# Mutating a nanobody against a Saccharibacteria TNase-like protein

The target was a TNase-like domain-containing protein from an unclassified member of Candidatus Saccharibacteria, and the sequence used may be a single domain of it. The binding site consisted mostly of loops, with aromatic, aliphatic and charged side chains.

Target sequence: MNGKQEKIRFIGVDTPETHKPNTPVQCYGPAAAAFTKNTIGSQRVRLGSDSLSTDRDRYGRLLRYVYLQDGTFLNERLVSEGYAFYYPYFPFTKSDQFSADQQAAMAAHRGLWGNCQPTPTDKGGWISNNQG

Starting nanobody sequence: DVQLVESGGGVVQPGGSLRLSCVASGYTGSFDWMGWYRQAPGKEREKVAHIYFNGSTHYADSAKGRFTISRDESKNTVYLQMNSLRPEDTAAYYCRAGDMEAEAMYWGQGTLVTVSS

Structure prediction before any mutation:
């Protein structure tokens, strides 16, 4: 990564779609993008890999956990604060932890769980829908 | 409809072998990974083995050295070769597969493996 541009895919995180051509902005997508941008700011982050995941996905993106300088585990924070869904479509070691974080965020009506009307898919995940 | 259908389970003596198969039907995309999980009575479901789009594999500690996961060339079928079976391998074995871009994940209905004398 030193001196090269690498694309990062956050392990375990499924944020609402925002800036995709011909796709409506999904509820809470701009809030999630803003939270991530503002929380990282200009700091250098620490990247971790996961032993159950691959190093890269089939599109060449690095599969990584992201930690802030203060120790914040950003992947988990996004799920626990309701900025993202738990991403179940690829294996990682912390899947039970993230699933529990999502259930707690849902029960507390945090973020998208209190501001959107998310619906489960028949494919094992969620979408934020429709407050666009 | 997409279906994952397991086969190859049965009753076997300790030290024996079984080969599980899982066939995915009705799926037009490409799975990024396929894998095996198991659940013994009264226990939580646990990961056993995964095989990924690039051919890499991962095994639970309980499976290493005894179990081998593989895929056929069509990538519609995943296998689990189980050798040196022990009574603690007795469980329902479930196939699972996922596709990152389609945001789709599927479970099979399971096949029973019983290791007993």
């Amino acid at each position: 990564m030193n001196g090269k541009q690498e694309k990062i895919r956050f392990i375990g995180v499924d944020t609402p779609e925002t800036h995709k051509p011909n796709t409506p902005v999904q509820c809470y997508g701009p809030a999630a993008a803003a939270f991530t941008k503002n929380t990282i700011g200009s700091q250098r982050v620490r990247l971790g890999s996961d032993s159950l995941s691959t190093d890269r996905d089939r599109y060449g993106r690095l599969l990584r956990y992201v930690y802030l300088q203060d120790g914040t585990f950003l992947n988990e924070r996004l799920v626990s604060e309701g900025y993202a869904f738990y991403y179940p479509y690829f294996p990682f070691t912390k899947s039970d932890q993230f699933s529990a974080d999502q259930q707690a965020a849902m029960a507390a009506h945090r973020g998208l769980w209190g501001n959107c009307q998310p619906t489960p898919t028949d494919k094992g995940g969620w979408i934020s829908n429709n407050q666009g | 409809d997409v279906q994952l259908v397991e086969s190859g389970g049965g009753v076997v003596q300790p030290g024996g072998s079984l080969r599980l198969s899982c066939v995915a039907s009705g799926y037009t995309g490409s799975f990024d990974w396929m894998g095996w999980y198991r659940q013994a009575p009264g226990k939580e479901r646990e990961k056993v083995a995964h095989i990924y789009f690039n051919g890499s594999t991962h095994y639970a500690d309980s499976a290493k050295g005894r179990f081998t996961i593989s895929r056929d060339e069509s990538k519609n079928t995943v296998y689990l070769q189980m050798n040196s079976l022990r009574p603690e391998d007795t469980a329902a074995y479930y196939c699972r597969a996922g596709d990152m871009e389609a945001e789709a994940m599927y479970w099979g209905q399971g096949t029973l493996v019983t290791v007993s004398s």

All structures and binding outcomes here were computed predictions, and none was measured in an experiment. Residues are numbered sequentially along each chain, without an antibody numbering scheme.

At the start, all three of the nanobody's binding loops (CDRs) met the target. CDR1 reached target R58 and the stretch from Y89 to P91. CDR2 lay against target L52, T54, D57, R58, F90 and P91, while the partners of CDR3 included target Y59, R61, Y87 through F90, and K123. Each variant was built on the best design so far, called the working design, and compared with it.

## F53W

Replacing phenylalanine with tryptophan at CDR2 position 53 improved predicted binding. F53 had rested against target D57 and R58. The larger indole kept those partners and also reached target T54 and F90, so it probably covered this surface more fully.

Elsewhere, binder W33 gained contact with target Y89, and binder K47 and R96 formed hydrogen bonds to target S95 and the P88 backbone, respectively. Binder M105 lost contact with target P88. F53W was carried forward.

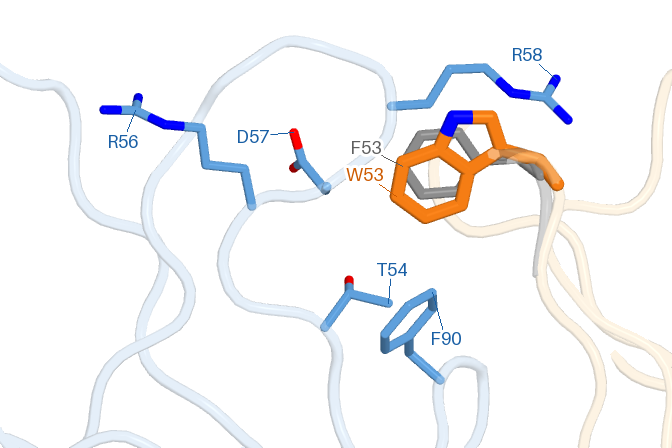
F53W beside target T54, D57, R58 and F90, with the old side chain in gray, the new one in orange and target residues in blue. Each close-up shows one of several predicted models, with close polar atoms joined by dashes; a bond that most other predictions lack is treated as absent in the text.

## E103W

With E103W in CDR3, predicted binding was reduced. The glutamate had touched target Y89 while sitting near the like charge of target D14. Tryptophan removed that repulsion, hydrogen-bonded to D14 and lay against target Y87 and Y89. These contacts looked favorable and did not explain the result, although binder R96 did lose its bond to the target P88 backbone. The mutation was dropped.

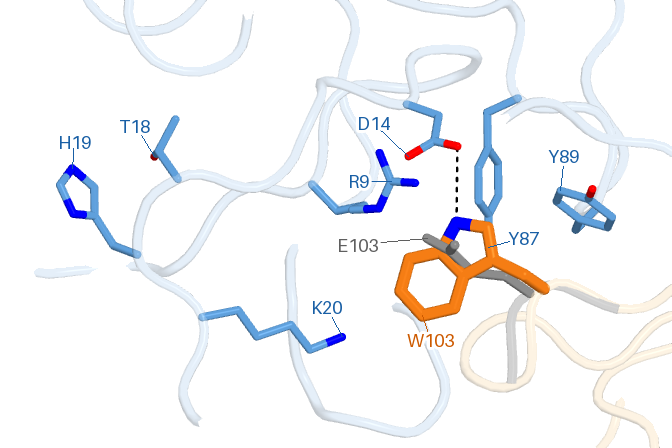
E103W with nearby target residues, including D14, Y87 and Y89.

## D99N, E103R and M105F

The CDR3 combination of D99N, E103R and M105F improved predicted binding. Arginine at 103 turned the like-charge pairing with target D14 into a salt bridge, stayed against target Y89 and hydrogen-bonded to the target W126 backbone. F105 lay against target P88, Y89 and G124, though it lacked the backbone hydrogen bond that M105 had made with target K123. Position 99 only grazed the target before and after.

The charge reversal was a plausible contributor, but this variant could not separate the three effects. All three mutations entered the working design.

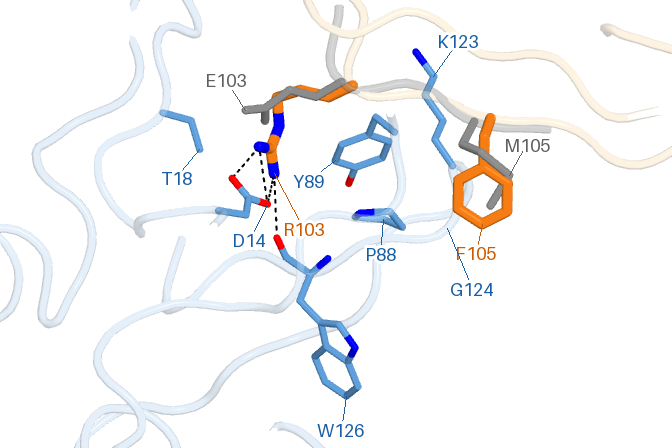
E103R and M105F among target D14, P88, Y89, K123, G124 and W126.

## Y52L

Y52L in CDR2 greatly reduced predicted binding. The tyrosine had packed against target T54, F90 and P91 while hydrogen-bonding to the backbone of target L52. Leucine, shorter and without a hydroxyl, only brushed this patch, and binder K47 lost its bond to target S95. A new bond from binder H58 to the target S51 backbone apparently could not compensate. Y52 stayed.

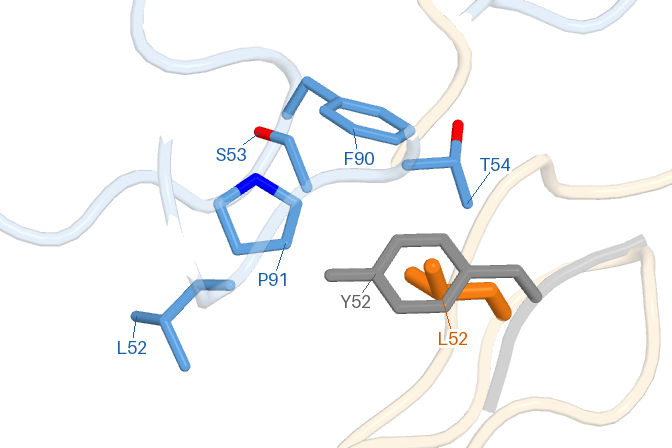
Binder mutation Y52L beside target L52, S53, T54, F90 and P91.

## S30G

Predicted binding was reduced by S30G in CDR1. Serine had hydrogen-bonded to target R58, whereas glycine made no lasting contact. The missing bond may have been responsible, perhaps along with the flexibility that glycine adds to a loop. The working design kept its serine.

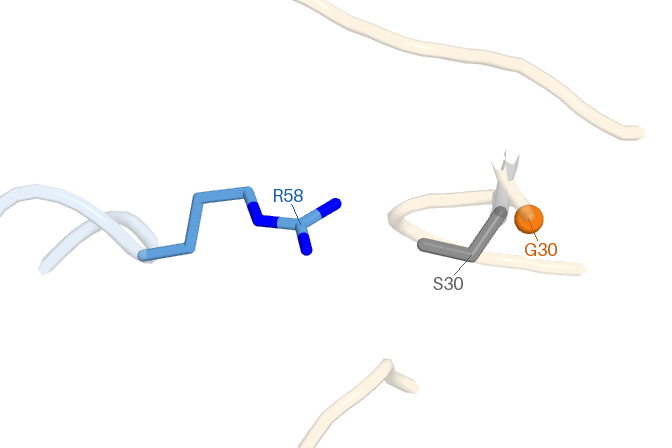
S30G next to target R58.

## F105Y

Adding a hydroxyl through F105Y left predicted binding essentially unchanged. Tyrosine covered target P88, Y89 and G124 as phenylalanine had. It also made a hydrogen bond to the target G124 backbone and a backbone-to-backbone bond with target K123. Polar groups give up bonds to water when they pair at an interface, which may be why these additions brought no net gain. The mutation was not adopted.

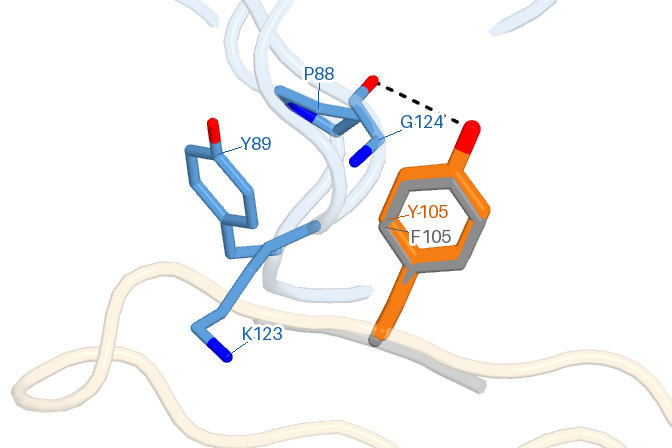
F105Y with target P88, Y89, K123 and G124.

## W33Y

The CDR1 mutation W33Y reduced predicted binding. Tryptophan had spanned target Y89, F90 and P91 and hydrogen-bonded to the Y89 backbone. Tyrosine kept F90 and P91 but lost its hold on Y89, suggesting that the indole's size and hydrogen-bond geometry suited this stretch better. New contacts from binder F31 to target R58 and from binder H58 to target S51 did not rescue the variant, and W33 remained.

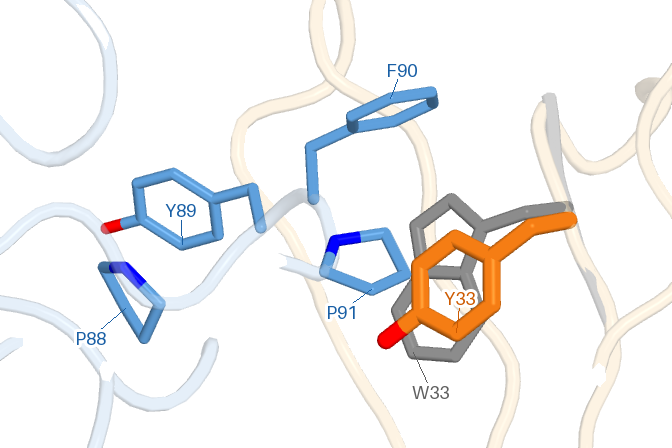
W33Y against the target stretch from P88 to P91.

## M100I

Predicted binding fell sharply with M100I in CDR3. Methionine had reached among target R9, D57, Y87 and F90, with its backbone hydrogen-bonded to Y87. The variant could not be placed reliably on the target, so its contacts could not be read. Isoleucine is also hydrophobic but branches close to the backbone, and it may have lacked the reach and flexibility needed here. M100 was retained.

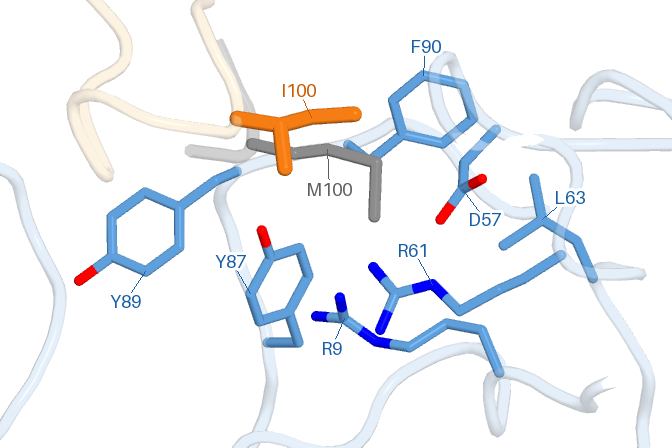
M100I with surrounding target residues, including R9, D57, Y87 and F90.

## S30G, W33Y and Y52L

Combining S30G, W33Y and Y52L strongly reduced predicted binding. G30 again lost the bond to target R58, and Y33 again lost target Y89. This time the binder's leucine did settle against target S53, T54, F90 and P91, but it lacked tyrosine's hydrogen bond to the target backbone. Binder K47 also let go of target L52 and S95. Each mutation had been unfavorable alone, and they showed no sign of rescuing one another. None was kept.

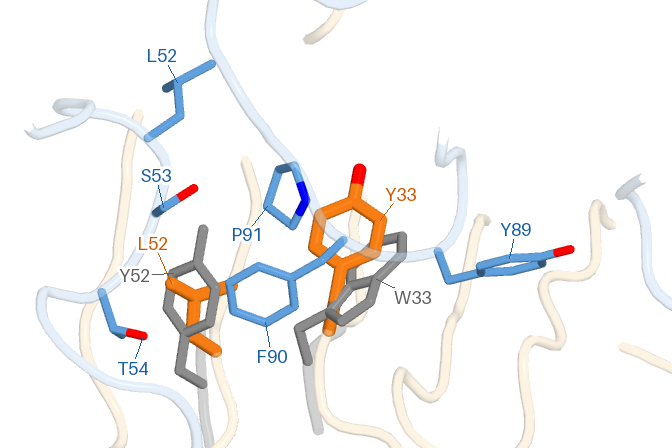
Binder mutations Y52L and W33Y with target L52, S53, T54, Y89, F90 and P91.

## Y52I

With Y52I, predicted binding was greatly reduced. Isoleucine touched target S53, T54 and F90 but lost P91 and the bond to the target L52 backbone. Binder H50 and H58 picked up hydrogen bonds to the target backbone, while binder W33 lost its packing with target Y89 and binder K47 its bond to target S95. Hydrophobic contact alone seemed a poor substitute for tyrosine, which stayed in place.

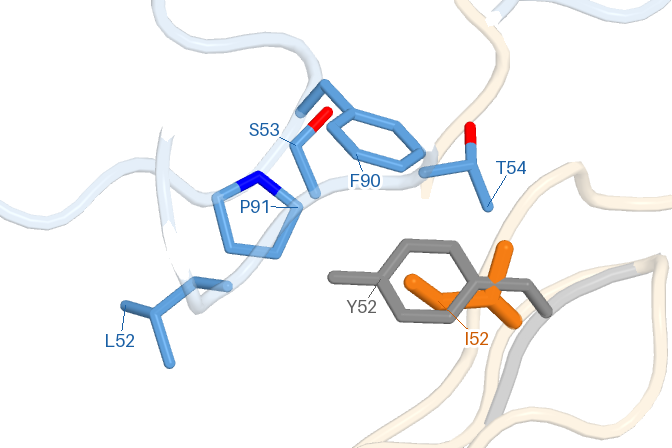
Y52I beside target L52, S53, T54, F90 and P91.

## W53D

W53D caused a large reduction in predicted binding. In the working design, the tryptophan lay against target D57 and R58. With aspartate, no dependable bound arrangement emerged. The mutation removed a broad ring surface and may have placed a negative charge near target D57, either of which could outweigh any attraction to R58. The working design kept W53.

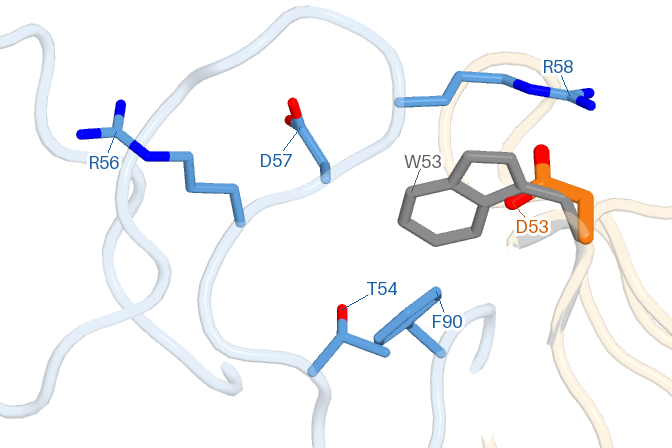
The W53D variant laid onto the earlier design's pose, with target T54, R56, D57, R58 and F90.

## Y52Q

Glutamine at binder position 52, Y52Q, greatly reduced predicted binding. The modelled complex was too uncertain to show what replaced tyrosine's contacts with target L52, T54, F90 and P91. Glutamine can form hydrogen bonds but has no rigid ring. Taken with leucine and isoleucine, it suggested that this position benefited from having an aromatic face and a polar tip together. The variant was set aside.

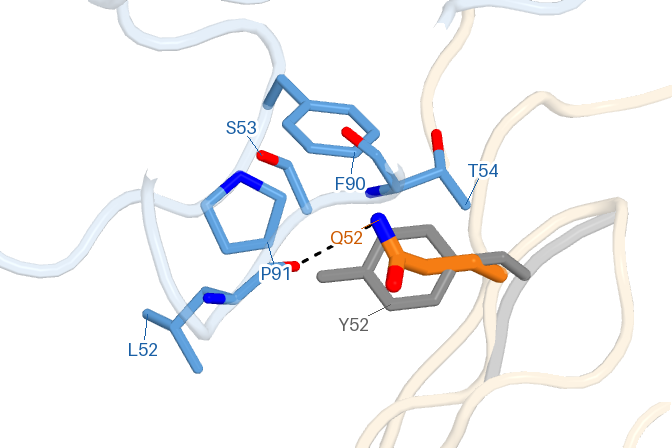
Y52Q with target L52, S53, T54, F90 and P91.

## R103H

Predicted binding was reduced when R103H was introduced. Histidine still touched target Y89 but lost the salt bridge to target D14 and the bond to the target W126 backbone. It is shorter than arginine and mostly uncharged at neutral pH. This single mutation supported the idea that a long, positive side chain suited the position, consistent with neutral tryptophan having failed to help earlier. R103 stayed.

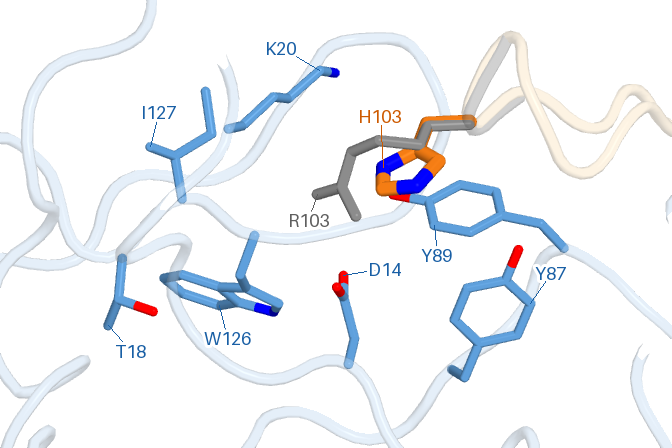
R103H among target residues including D14, Y89 and W126.

## Y52V, S56R and Y106H

Together, Y52V, S56R and Y106H reduced predicted binding by a wide margin. Of tyrosine's partners, V52 retained only target F90. Binder R56 formed hydrogen bonds to the backbone of target S51 and S53, where serine had merely grazed T54. H106 lost a faint contact with target K123, and binder K47 lost target L52 and S95. Earlier variants made the loss of Y52 the likeliest cause, although it was not isolated here. All three mutations were discarded.

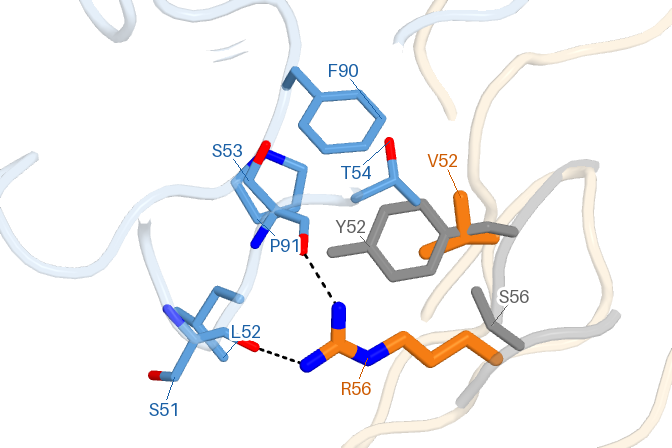
Y52V and S56R beside target S51 through T54, F90 and P91.

## S56G

S56G in CDR2 reduced predicted binding. Serine had only skimmed target T54, and glycine made no persistent contact, so little was lost directly. However, binder Y52 also lost its packing against target P91. Serine may have helped hold the loop in a shape that positioned the tyrosine, and it was retained.

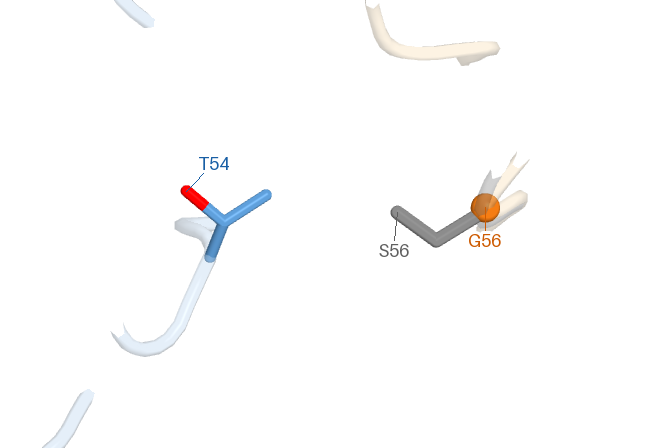
S56G near target T54.

## H58N

The CDR2 variant H58N showed reduced predicted binding. Like histidine, asparagine rested against target L52, and it added a hydrogen bond to the target S51 backbone. Meanwhile, binder R96 lost its bond to the target P88 backbone. That exchange did not clearly account for the outcome. H58 remained in the working design.

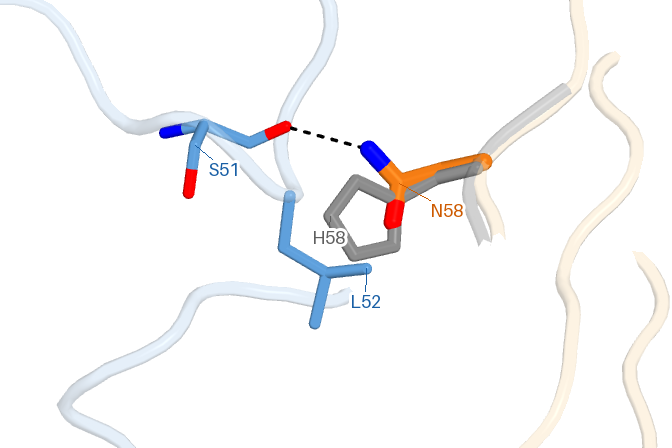
H58N beside target S51 and L52.

## S30I, N99I and A104L

Three hydrophobic mutations, S30I, N99I and A104L, together reduced predicted binding. I30 bonded to target R58 through its backbone, I99 lost asparagine's light touch on target R58 and Y89, and L104 lay against target K123 as alanine had. Elsewhere, binder R103 gained a salt bridge to target E17, and binder F105 and Y106 gained contact with K123. The contacts offered no clear explanation, and no single mutation could be blamed. None was carried forward.

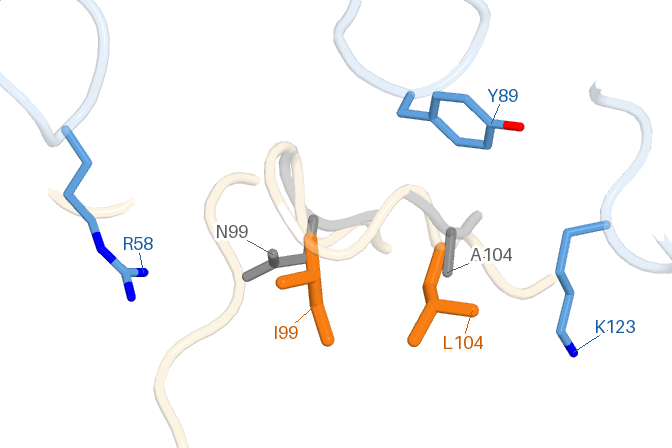
A104L and N99I with target R58, Y89 and K123.

## F105V

Predicted binding was improved by F105V in CDR3. The smaller valine preserved the packing against target P88, Y89 and G124 and made a backbone-to-backbone hydrogen bond with target K123, while binder R96 lost its bond to P88. Methionine and tyrosine had also made the K123 bond, so it was unlikely to be the whole explanation. Valine favors an extended backbone and may have combined that bond with the packing at less strain. The mutation was kept.

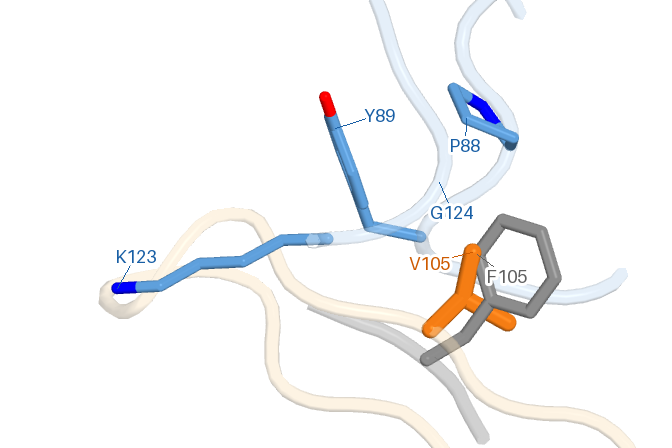
F105V against target P88, Y89, K123 and G124.

## The resulting design: F53W, D99N, E103R and M105V

The best design overall carried F53W, D99N, E103R and M105V relative to the starting nanobody. Its predicted binding was greatly improved over the start, and its interface was modelled with confidence.

Final sequence: DVQLVESGGGVVQPGGSLRLSCVASGYTGSFDWMGWYRQAPGKEREKVAHIYWNGSTHYADSAKGRFTISRDESKNTVYLQMNSLRPEDTAAYYCRAGNMEARAVYWGQGTLVTVSS

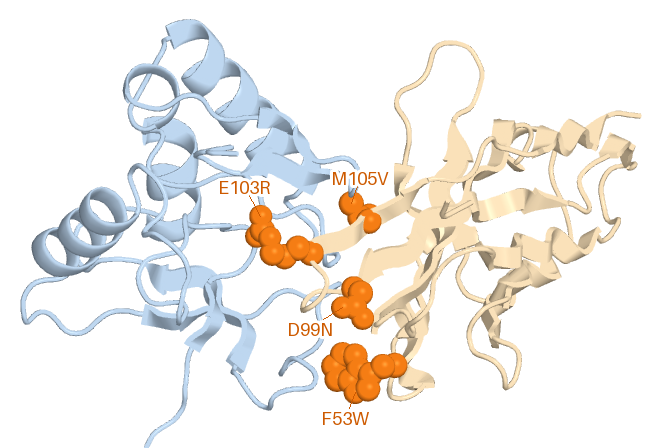
The whole final complex, with the target in pale blue, the binder in pale orange and side chains that differ from the start as orange spheres.

## What this target wants from a binder

The predictions favored an aromatic cluster of binder W33, Y52 and W53 around target F90. W33 and Y52 each combined ring packing with a hydrogen bond to the target backbone, while W53 extended across target D57 and R58. Every variant that replaced Y52 had much weaker predicted binding.

In CDR3, the predictions favored flexible, unbranched methionine at 100 and long, positive arginine at 103, facing target D14. At 105, compact valine did better than an aromatic ring against target P88, Y89 and G124. The value of N99 was never isolated. Around this core, binder S30, S56 and H58 were best left alone among the options tried. Binder D32 paired with target R58, and framework K47 reached target L52 and S95, though neither was tested by mutation.

The predictions argued against trading the CDR1 and CDR2 aromatics for smaller side chains, placing an acid at 53, branching at 100, or putting glycine at 30 or 56. Extra hydrogen bonds alone were no guarantee of a gain. Predicted binding was best when the aromatic cluster stayed intact and CDR3 matched the target in both size and charge.